Researcher: The target is a DUF1488 domain-containing protein from the Sinorhizobium/Ensifer group: MTKKLDWIVSAAVRYHGVTFSVPRPGRHDEILRPLYQLNAAAAVNGEEGFLTRTGHFLDRREAKRLAVEAGQFRKSARPETDELYTEDLW

The starting design is an 88-residue minibinder: MKEKYEVEVKIEEIDGEKKLVITLKSKSGKEFIIIFDENLDLSGVSLIVIIKGGTMSPSQFQFVLEFRKNLSNPESVKKVIKKLKKLQ

The predicted pose of the binder on its target:
Amino acid sequence: MTKKLDWIVSAAVRYHGVTFSVPRPGRHDEILRPLYQLNAAAAVNGEEGFLTRTGHFLDRREAKRLAVEAGQFRKSARPETDELYTEDLW
Amino acid sequence: MKEKYEVEVKIEEIDGEKKLVITLKSKSGKEFIIIFDENLDLSGVSLIVIIKGGTMSPSQFQFVLEFRKNLSNPESVKKVIKKLKKLQ
């Protein structure tokens, strides 16, 4: 089996068995805003994270580790934390 | 929903795994891509929706959530495809 390389490709929100994603340079608000209009509880309870090239959902902490490993993390005006935000990528 | 979408249904290999891929593409360039297991077994796997060229409306989010909730067999998939074609 070939080794599978992975990296962050999209901002994503996972809710009730569905991963909604917007590719680079998308941001979570593009998902959360209309989701909130549908059901405020859905937006509050949605898991914010990222979708990878291989189709995996990662939360912000898991995604931060992958983004650093894959060379995708860039310095931004945001203070560095253990959570990934789209400002750190694009 | 006022915009018409062309619907394409394919089995694609994504990173060595076969997936059922449903693509809705509007003339304005909006594209929604729904990806799930070829065998339609979603008990442990998230349905992936890729949103390109625009945003999904609240009703489109609701449609996808209801689809995931009711997905249990190939007949359910046929119902979803029929509903998606009505958006055309």

How does it sit?

Modeller: Every structure and binding outcome here is computed, with nothing measured. The binder's fourth strand pairs with a target strand, with L47, V49 and I51 making backbone hydrogen bonds along target G17, T19 and S21. The binder's first helix lays P58, F61, V64 and L65 over a largely hydrophobic patch that includes target V18, F20, P34 and L38. Each trial mutates the parent sequence, the best binder so far, and is compared with it.

Researcher: Is predicted binding lost with V45I and I48V?

Modeller: Yes, it declines sharply. Binder loop position 45 only grazes target G17 either way. On the strand, I48 rests against target L51 and G55, while the shorter valine reaches only L51. That lost packing may matter, though the mutations aren't separated here.

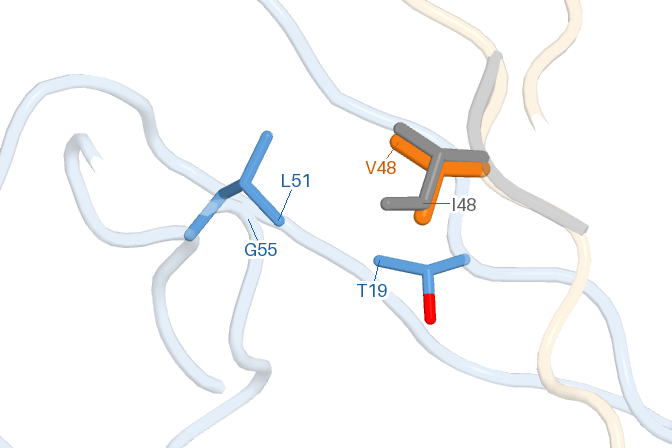
Binder I48V near target T19, L51 and G55, with the old side chain gray, the new one orange and target residues blue. Here and below, any dashes link polar atoms that lie close in one sampled model; the text goes by what most predictions agree on, which may be fewer bonds.

Researcher: Up, down or flat: how do V49S and I50N affect predicted binding?

Modeller: Far down. These binder strand residues cover target F20 and P23 in the parent sequence. Polar replacements plausibly suit those nonpolar rings poorly, but the variant can't be placed reliably, so its contacts are unknown.

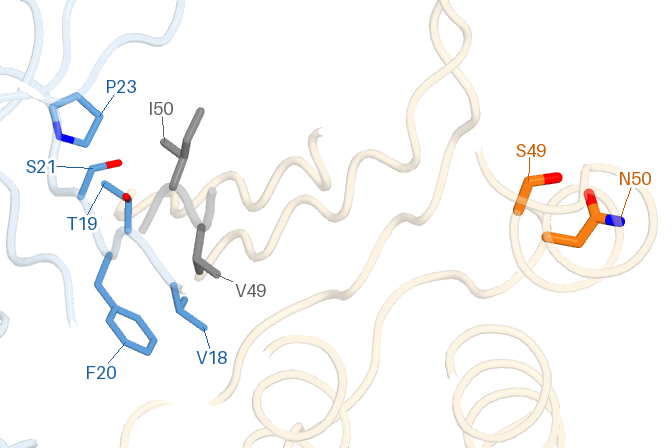
Binder V49S and I50N, overlaid on the parent's pose, with target V18 through S21 and P23.

Researcher: Any predicted binding penalty from V64I?

Modeller: None; it's a bonus, and I64 joins the parent sequence. Both side chains reach from the binder helix to target V18 and F20. Isoleucine's extra carbon probably fills the same hydrophobic space more snugly.

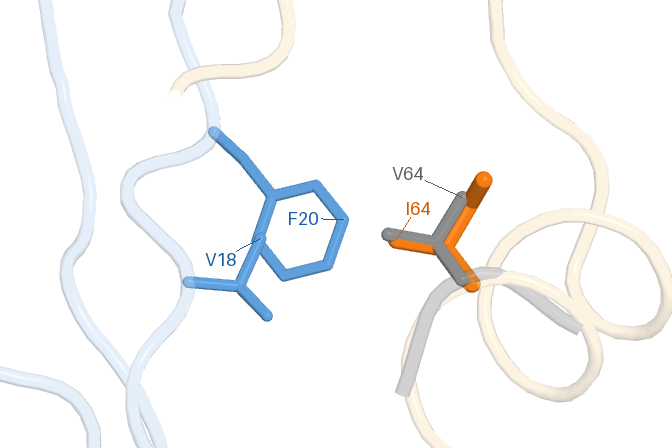
Binder V64I beside target V18 and F20.

Researcher: Is binding expected to weaken with I50Q?

Modeller: Yes, it declines. The binder strand's isoleucine lies against target P23, whereas glutamine only brushes target S21 and L51. This suggests that nonpolar contact with the proline ring is useful.

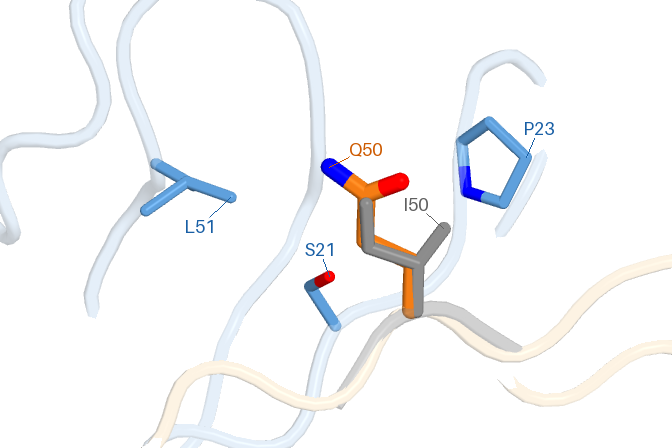
Binder I50Q with target S21, P23 and L51.

Researcher: Which way does modelled binding move with I51F and K52R?

Modeller: Steeply down. On the binder strand, phenylalanine keeps the backbone bond to target S21 but loses isoleucine's packing on V22. Arginine meets target P23 as lysine does, and binder V49 comes off target F20. The bulky ring may fit badly, but either mutation could be responsible.

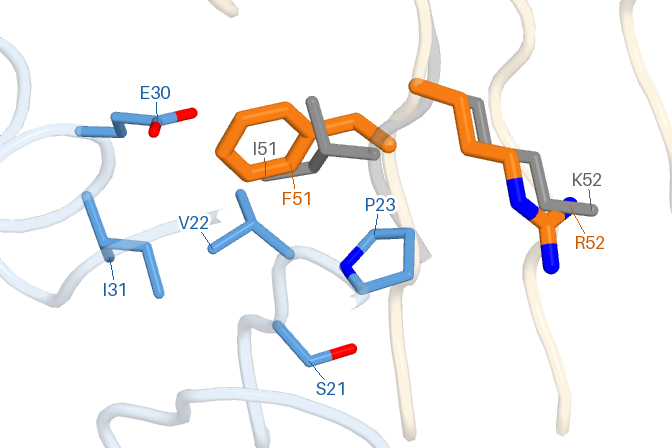
Binder I51F and K52R with target S21, V22, P23, E30 and I31.

Researcher: Does F61D carry a predicted binding penalty?

Modeller: Yes, a large one. F61 on the binder helix nestles among target F20, I31 and P34, while the aspartate variant has no dependable docked arrangement. Burying a small charged group in that hydrophobic patch is likely to be costly.

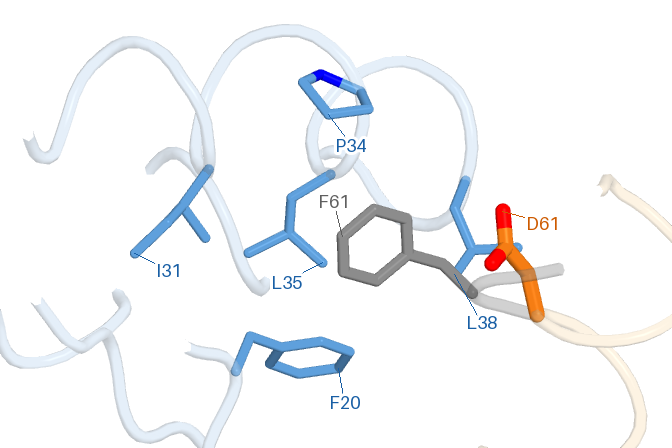
Binder F61D with target F20, I31, P34, L35 and L38.

Researcher: Is computed binding lost with P58L?

Modeller: Yes, it declines. Binder P58 touches target P34 and L38; leucine touches Q37 and L38 instead, and binder V49 loses target F20. Proline often suits the start of a helix, so replacing it here may shift how the helix sits.

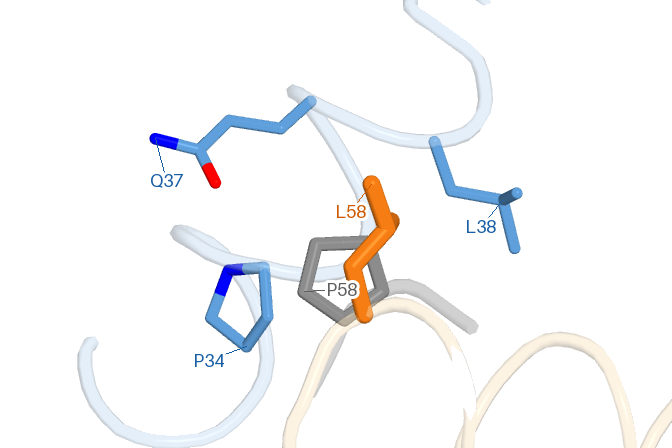
Binder P58L near target P34, Q37 and L38.

Researcher: Up, down or flat for predicted binding with L47P and V49I?

Modeller: Down, by a lot. Binder I49 keeps valine's strand pairing and adds contact with target V18. P47 still touches V18 and bonds to target T19, but loses leucine's backbone bond to target G17. Proline has no amide hydrogen to donate, making it the likelier cause, though it isn't tested alone.

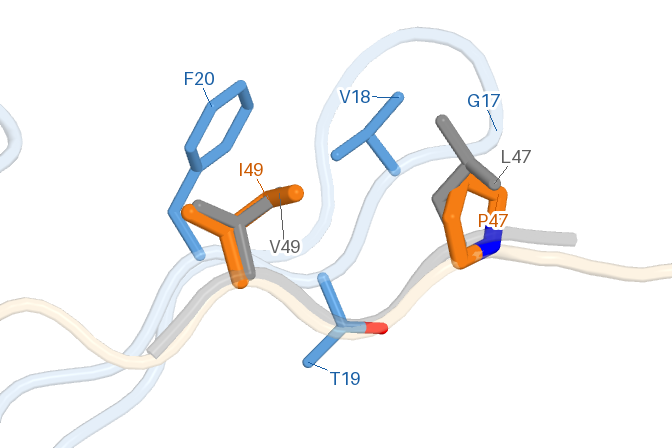
Binder L47P and V49I alongside target G17 through F20.

Researcher: Any modelled binding penalty from I50T and Q62E?

Modeller: Yes, a heavy one. On the binder strand, threonine keeps target P23 and adds a hydrogen bond to S21; on the helix, glutamate keeps target L38. Elsewhere, binder V49 gains target V18 and binder D15 loses its packing and backbone bond with target K4. These mixed changes don't readily explain so large a drop.

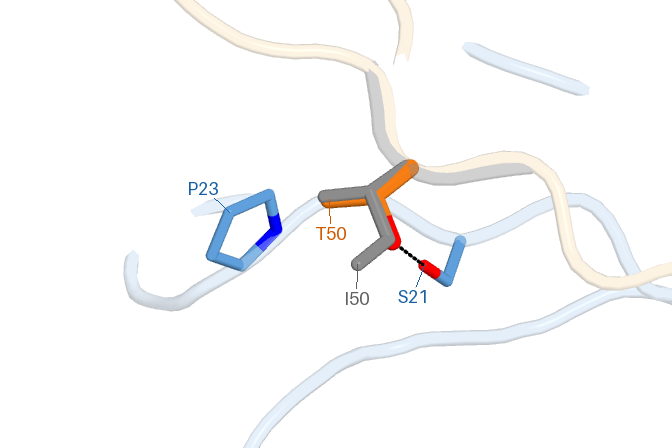
Binder I50T with target S21 and P23.

Researcher: Is predicted binding lost with V49E and R68H?

Modeller: Yes, it falls steeply. In the parent sequence, V49 pairs with the target strand and covers its F20, while R68 on the helix lies against target G17 and V18. The variant's placement is too uncertain to read contacts from. A charge beside F20 could be unfavorable, but losing the arginine may also contribute.

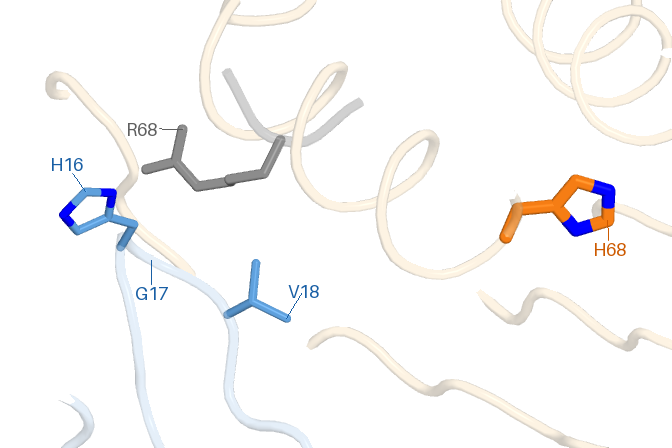
Binder R68H, overlaid on the parent's pose, with target H16, G17 and V18.

Researcher: Up, down or flat: what do L47M and L65S do to expected binding?

Modeller: Down. On the binder strand, methionine keeps target V18 and T19 but drops the backbone bond to G17. On the helix, L65 covers target Y15, V18 and F20, whereas serine hardly reaches F20. Binder F61 trades target I31 and P34 for Y15, and binder I64 leaves target V18. Together the mutations seem to unsettle the hydrophobic packing.

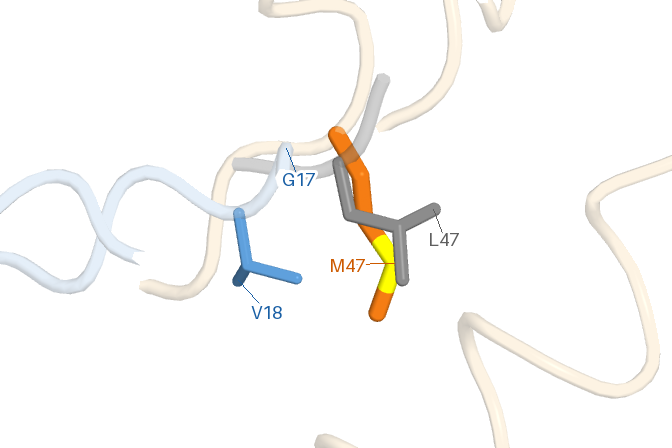
Binder L47M beside target G17 and V18.

Researcher: Any predicted binding cost from S46D and Q62K?

Modeller: None; it's a gain, and both enter the parent sequence. Binder loop residue S46 only skims target G17. Aspartate settles against target R14, G17 and V18, forming a salt bridge with R14 and a hydrogen bond to T19. On the binder helix, K62 retains target L38, and elsewhere binder I14 gains target T54. The new polar contacts may help, but the credit belongs to the pair.

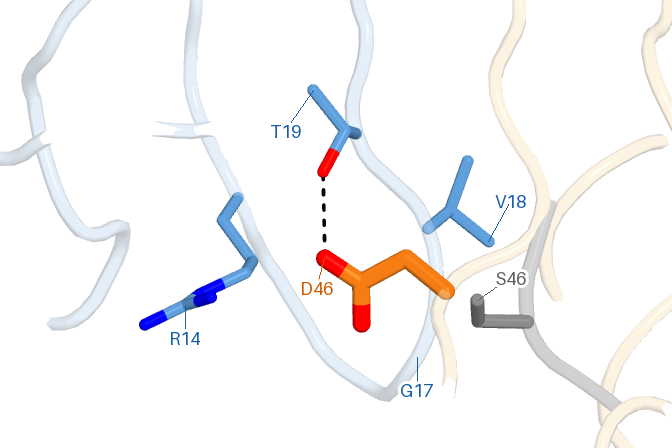
Binder S46D with target R14, G17, V18 and T19.

Researcher: Is modelled binding lost with L47I and I48T?

Modeller: No, it's gained, and both strand mutations are carried forward. Binder I47 preserves leucine's backbone bonds and its contact with target V18. T48 keeps target L51 and exchanges G55 for T19. Binder D15 gains a hydrogen bond to target H56, while binder D46 and I14 lose target R14 and T54 respectively, so the salt bridge looks dispensable. Both new residues are beta-branched, which suits a strand, though their separate effects are unknown.

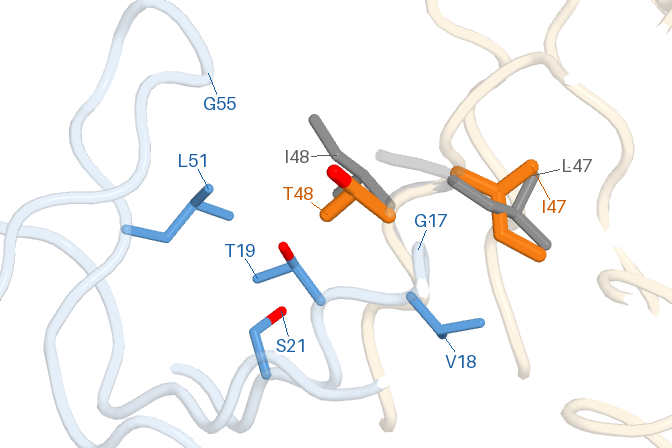
Binder L47I and I48T with target G17, V18, T19, S21, L51 and G55.

Researcher: Does computed binding go up, go down or stay flat with I50E and R68E?

Modeller: It goes far down. On the binder strand, E50 only brushes target S21 and P23, losing isoleucine's packing. On the helix, E68 stays against target G17 and V18 but lacks arginine's hydrogen bond to the G17 backbone. Binder D15, D46 and T48 also shed contacts, although V49 gains target F20. Either carboxylate could be a poor substitute.

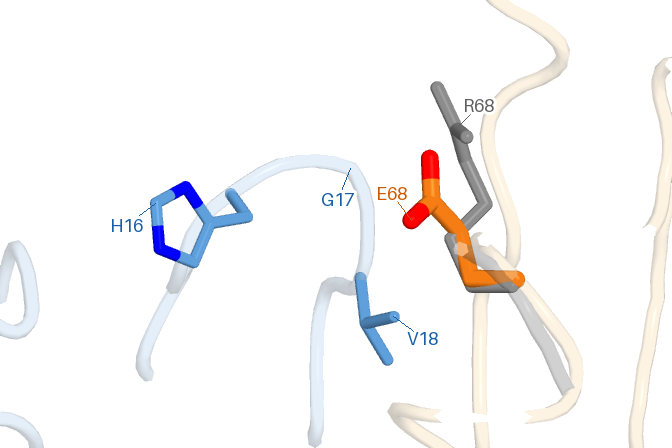
Binder R68E near target H16, G17 and V18.

Researcher: Any predicted binding penalty from I47P and S57Q?

Modeller: Yes, a severe one. Proline in the binder strand loses the bond to target G17 and the packing on V18, keeping only the bond to T19. Binder loop position 57 goes from grazing target P34 to no consistent contact, and contacts shift at binder D15, T48 and V49. As with L47P, broken strand pairing is a plausible cause, again unisolated.

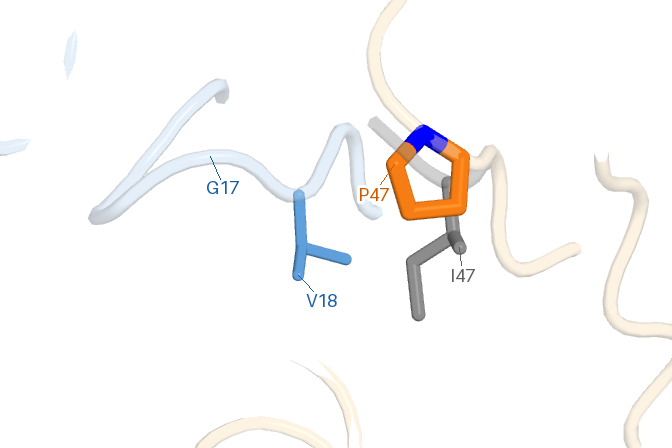
Binder I47P beside target G17 and V18.

Researcher: Is binding expected to suffer with T48V?

Modeller: Yes, greatly. Valine on the binder strand keeps target L51 but loses T19, and binder D15 loses its bond to target H56. The swap replaces a hydroxyl with a methyl, yet no hydrogen bond from T48 to the target is modelled. Threonine and isoleucine each reach a partner beyond L51, which may be what valine lacks.

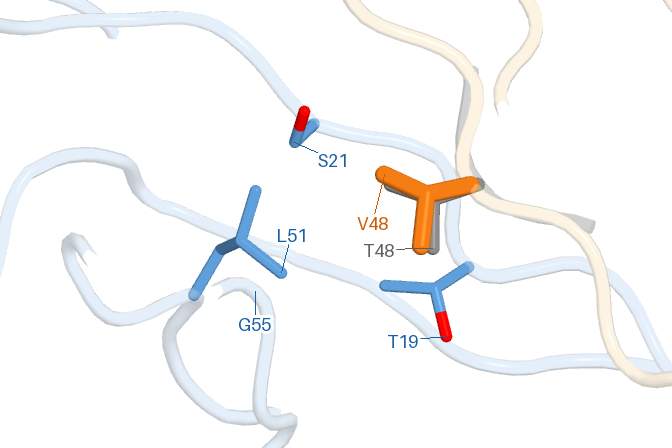
Binder T48V with target T19, S21, L51 and G55.

Researcher: Up, down or flat: how do F61L and K62D affect predicted binding?

Modeller: About flat, so the parent sequence stays. On the binder helix, leucine keeps target F20 and P34 and swaps I31 for L35, while aspartate touches target L38 as lysine does. Binder I50 gains target L51. Unless the effects cancel, position 61 accepts another sizeable hydrophobe and position 62 tolerates either charge.

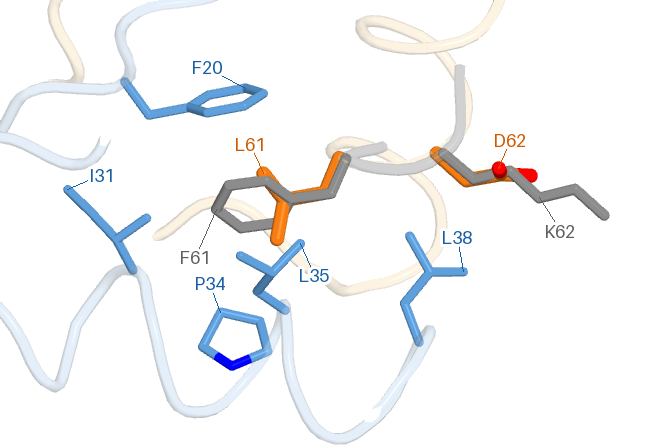
Binder F61L and K62D with target F20, I31, P34, L35 and L38.

Researcher: Which design is best overall?

Modeller: The one carrying S46D, L47I, I48T, Q62K and V64I. It is predicted to bind far better than the start, with a confidently modelled interface: MKEKYEVEVKIEEIDGEKKLVITLKSKSGKEFIIIFDENLDLSGVDITVIIKGGTMSPSQFKFILEFRKNLSNPESVKKVIKKLKKLQ

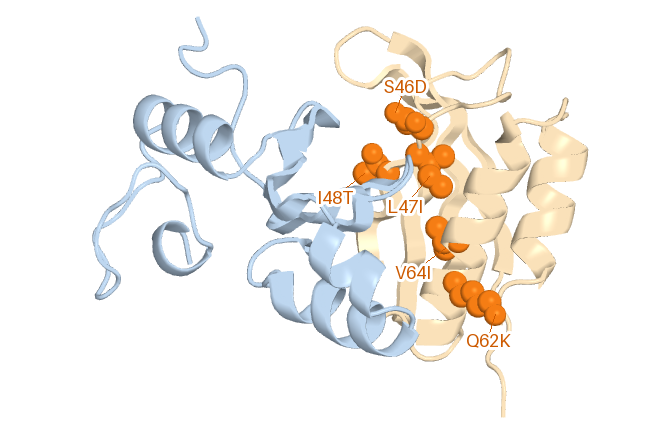
The final complex, with the target pale blue, the binder pale orange and side chains that differ from the start as orange spheres.

Researcher: What does this target want from a binder?

Modeller: The predictions favor a strand whose positions 47, 49 and 51 pair with the backbone of target G17, T19 and S21. Beta-branched residues serve well: binder I47 with T48, then nonpolar V49, I50 and I51. Beside it, they favor a hydrophobic helix face over target V18, F20 and P34, with binder P58, phenylalanine or perhaps leucine at 61, isoleucine at 64 and leucine at 65. Binder R68 supplies a hydrogen bond to target G17, and binder D46 and K62 help as a pair.

The clearest things to avoid in the binder are valine at 48, aspartate at 61, glutamine at 50 and leucine at 58. Paired mutations also argue, less directly, against proline at 47, polar residues at 49 or 50, an aromatic ring at 51, serine at 65 and replacing R68.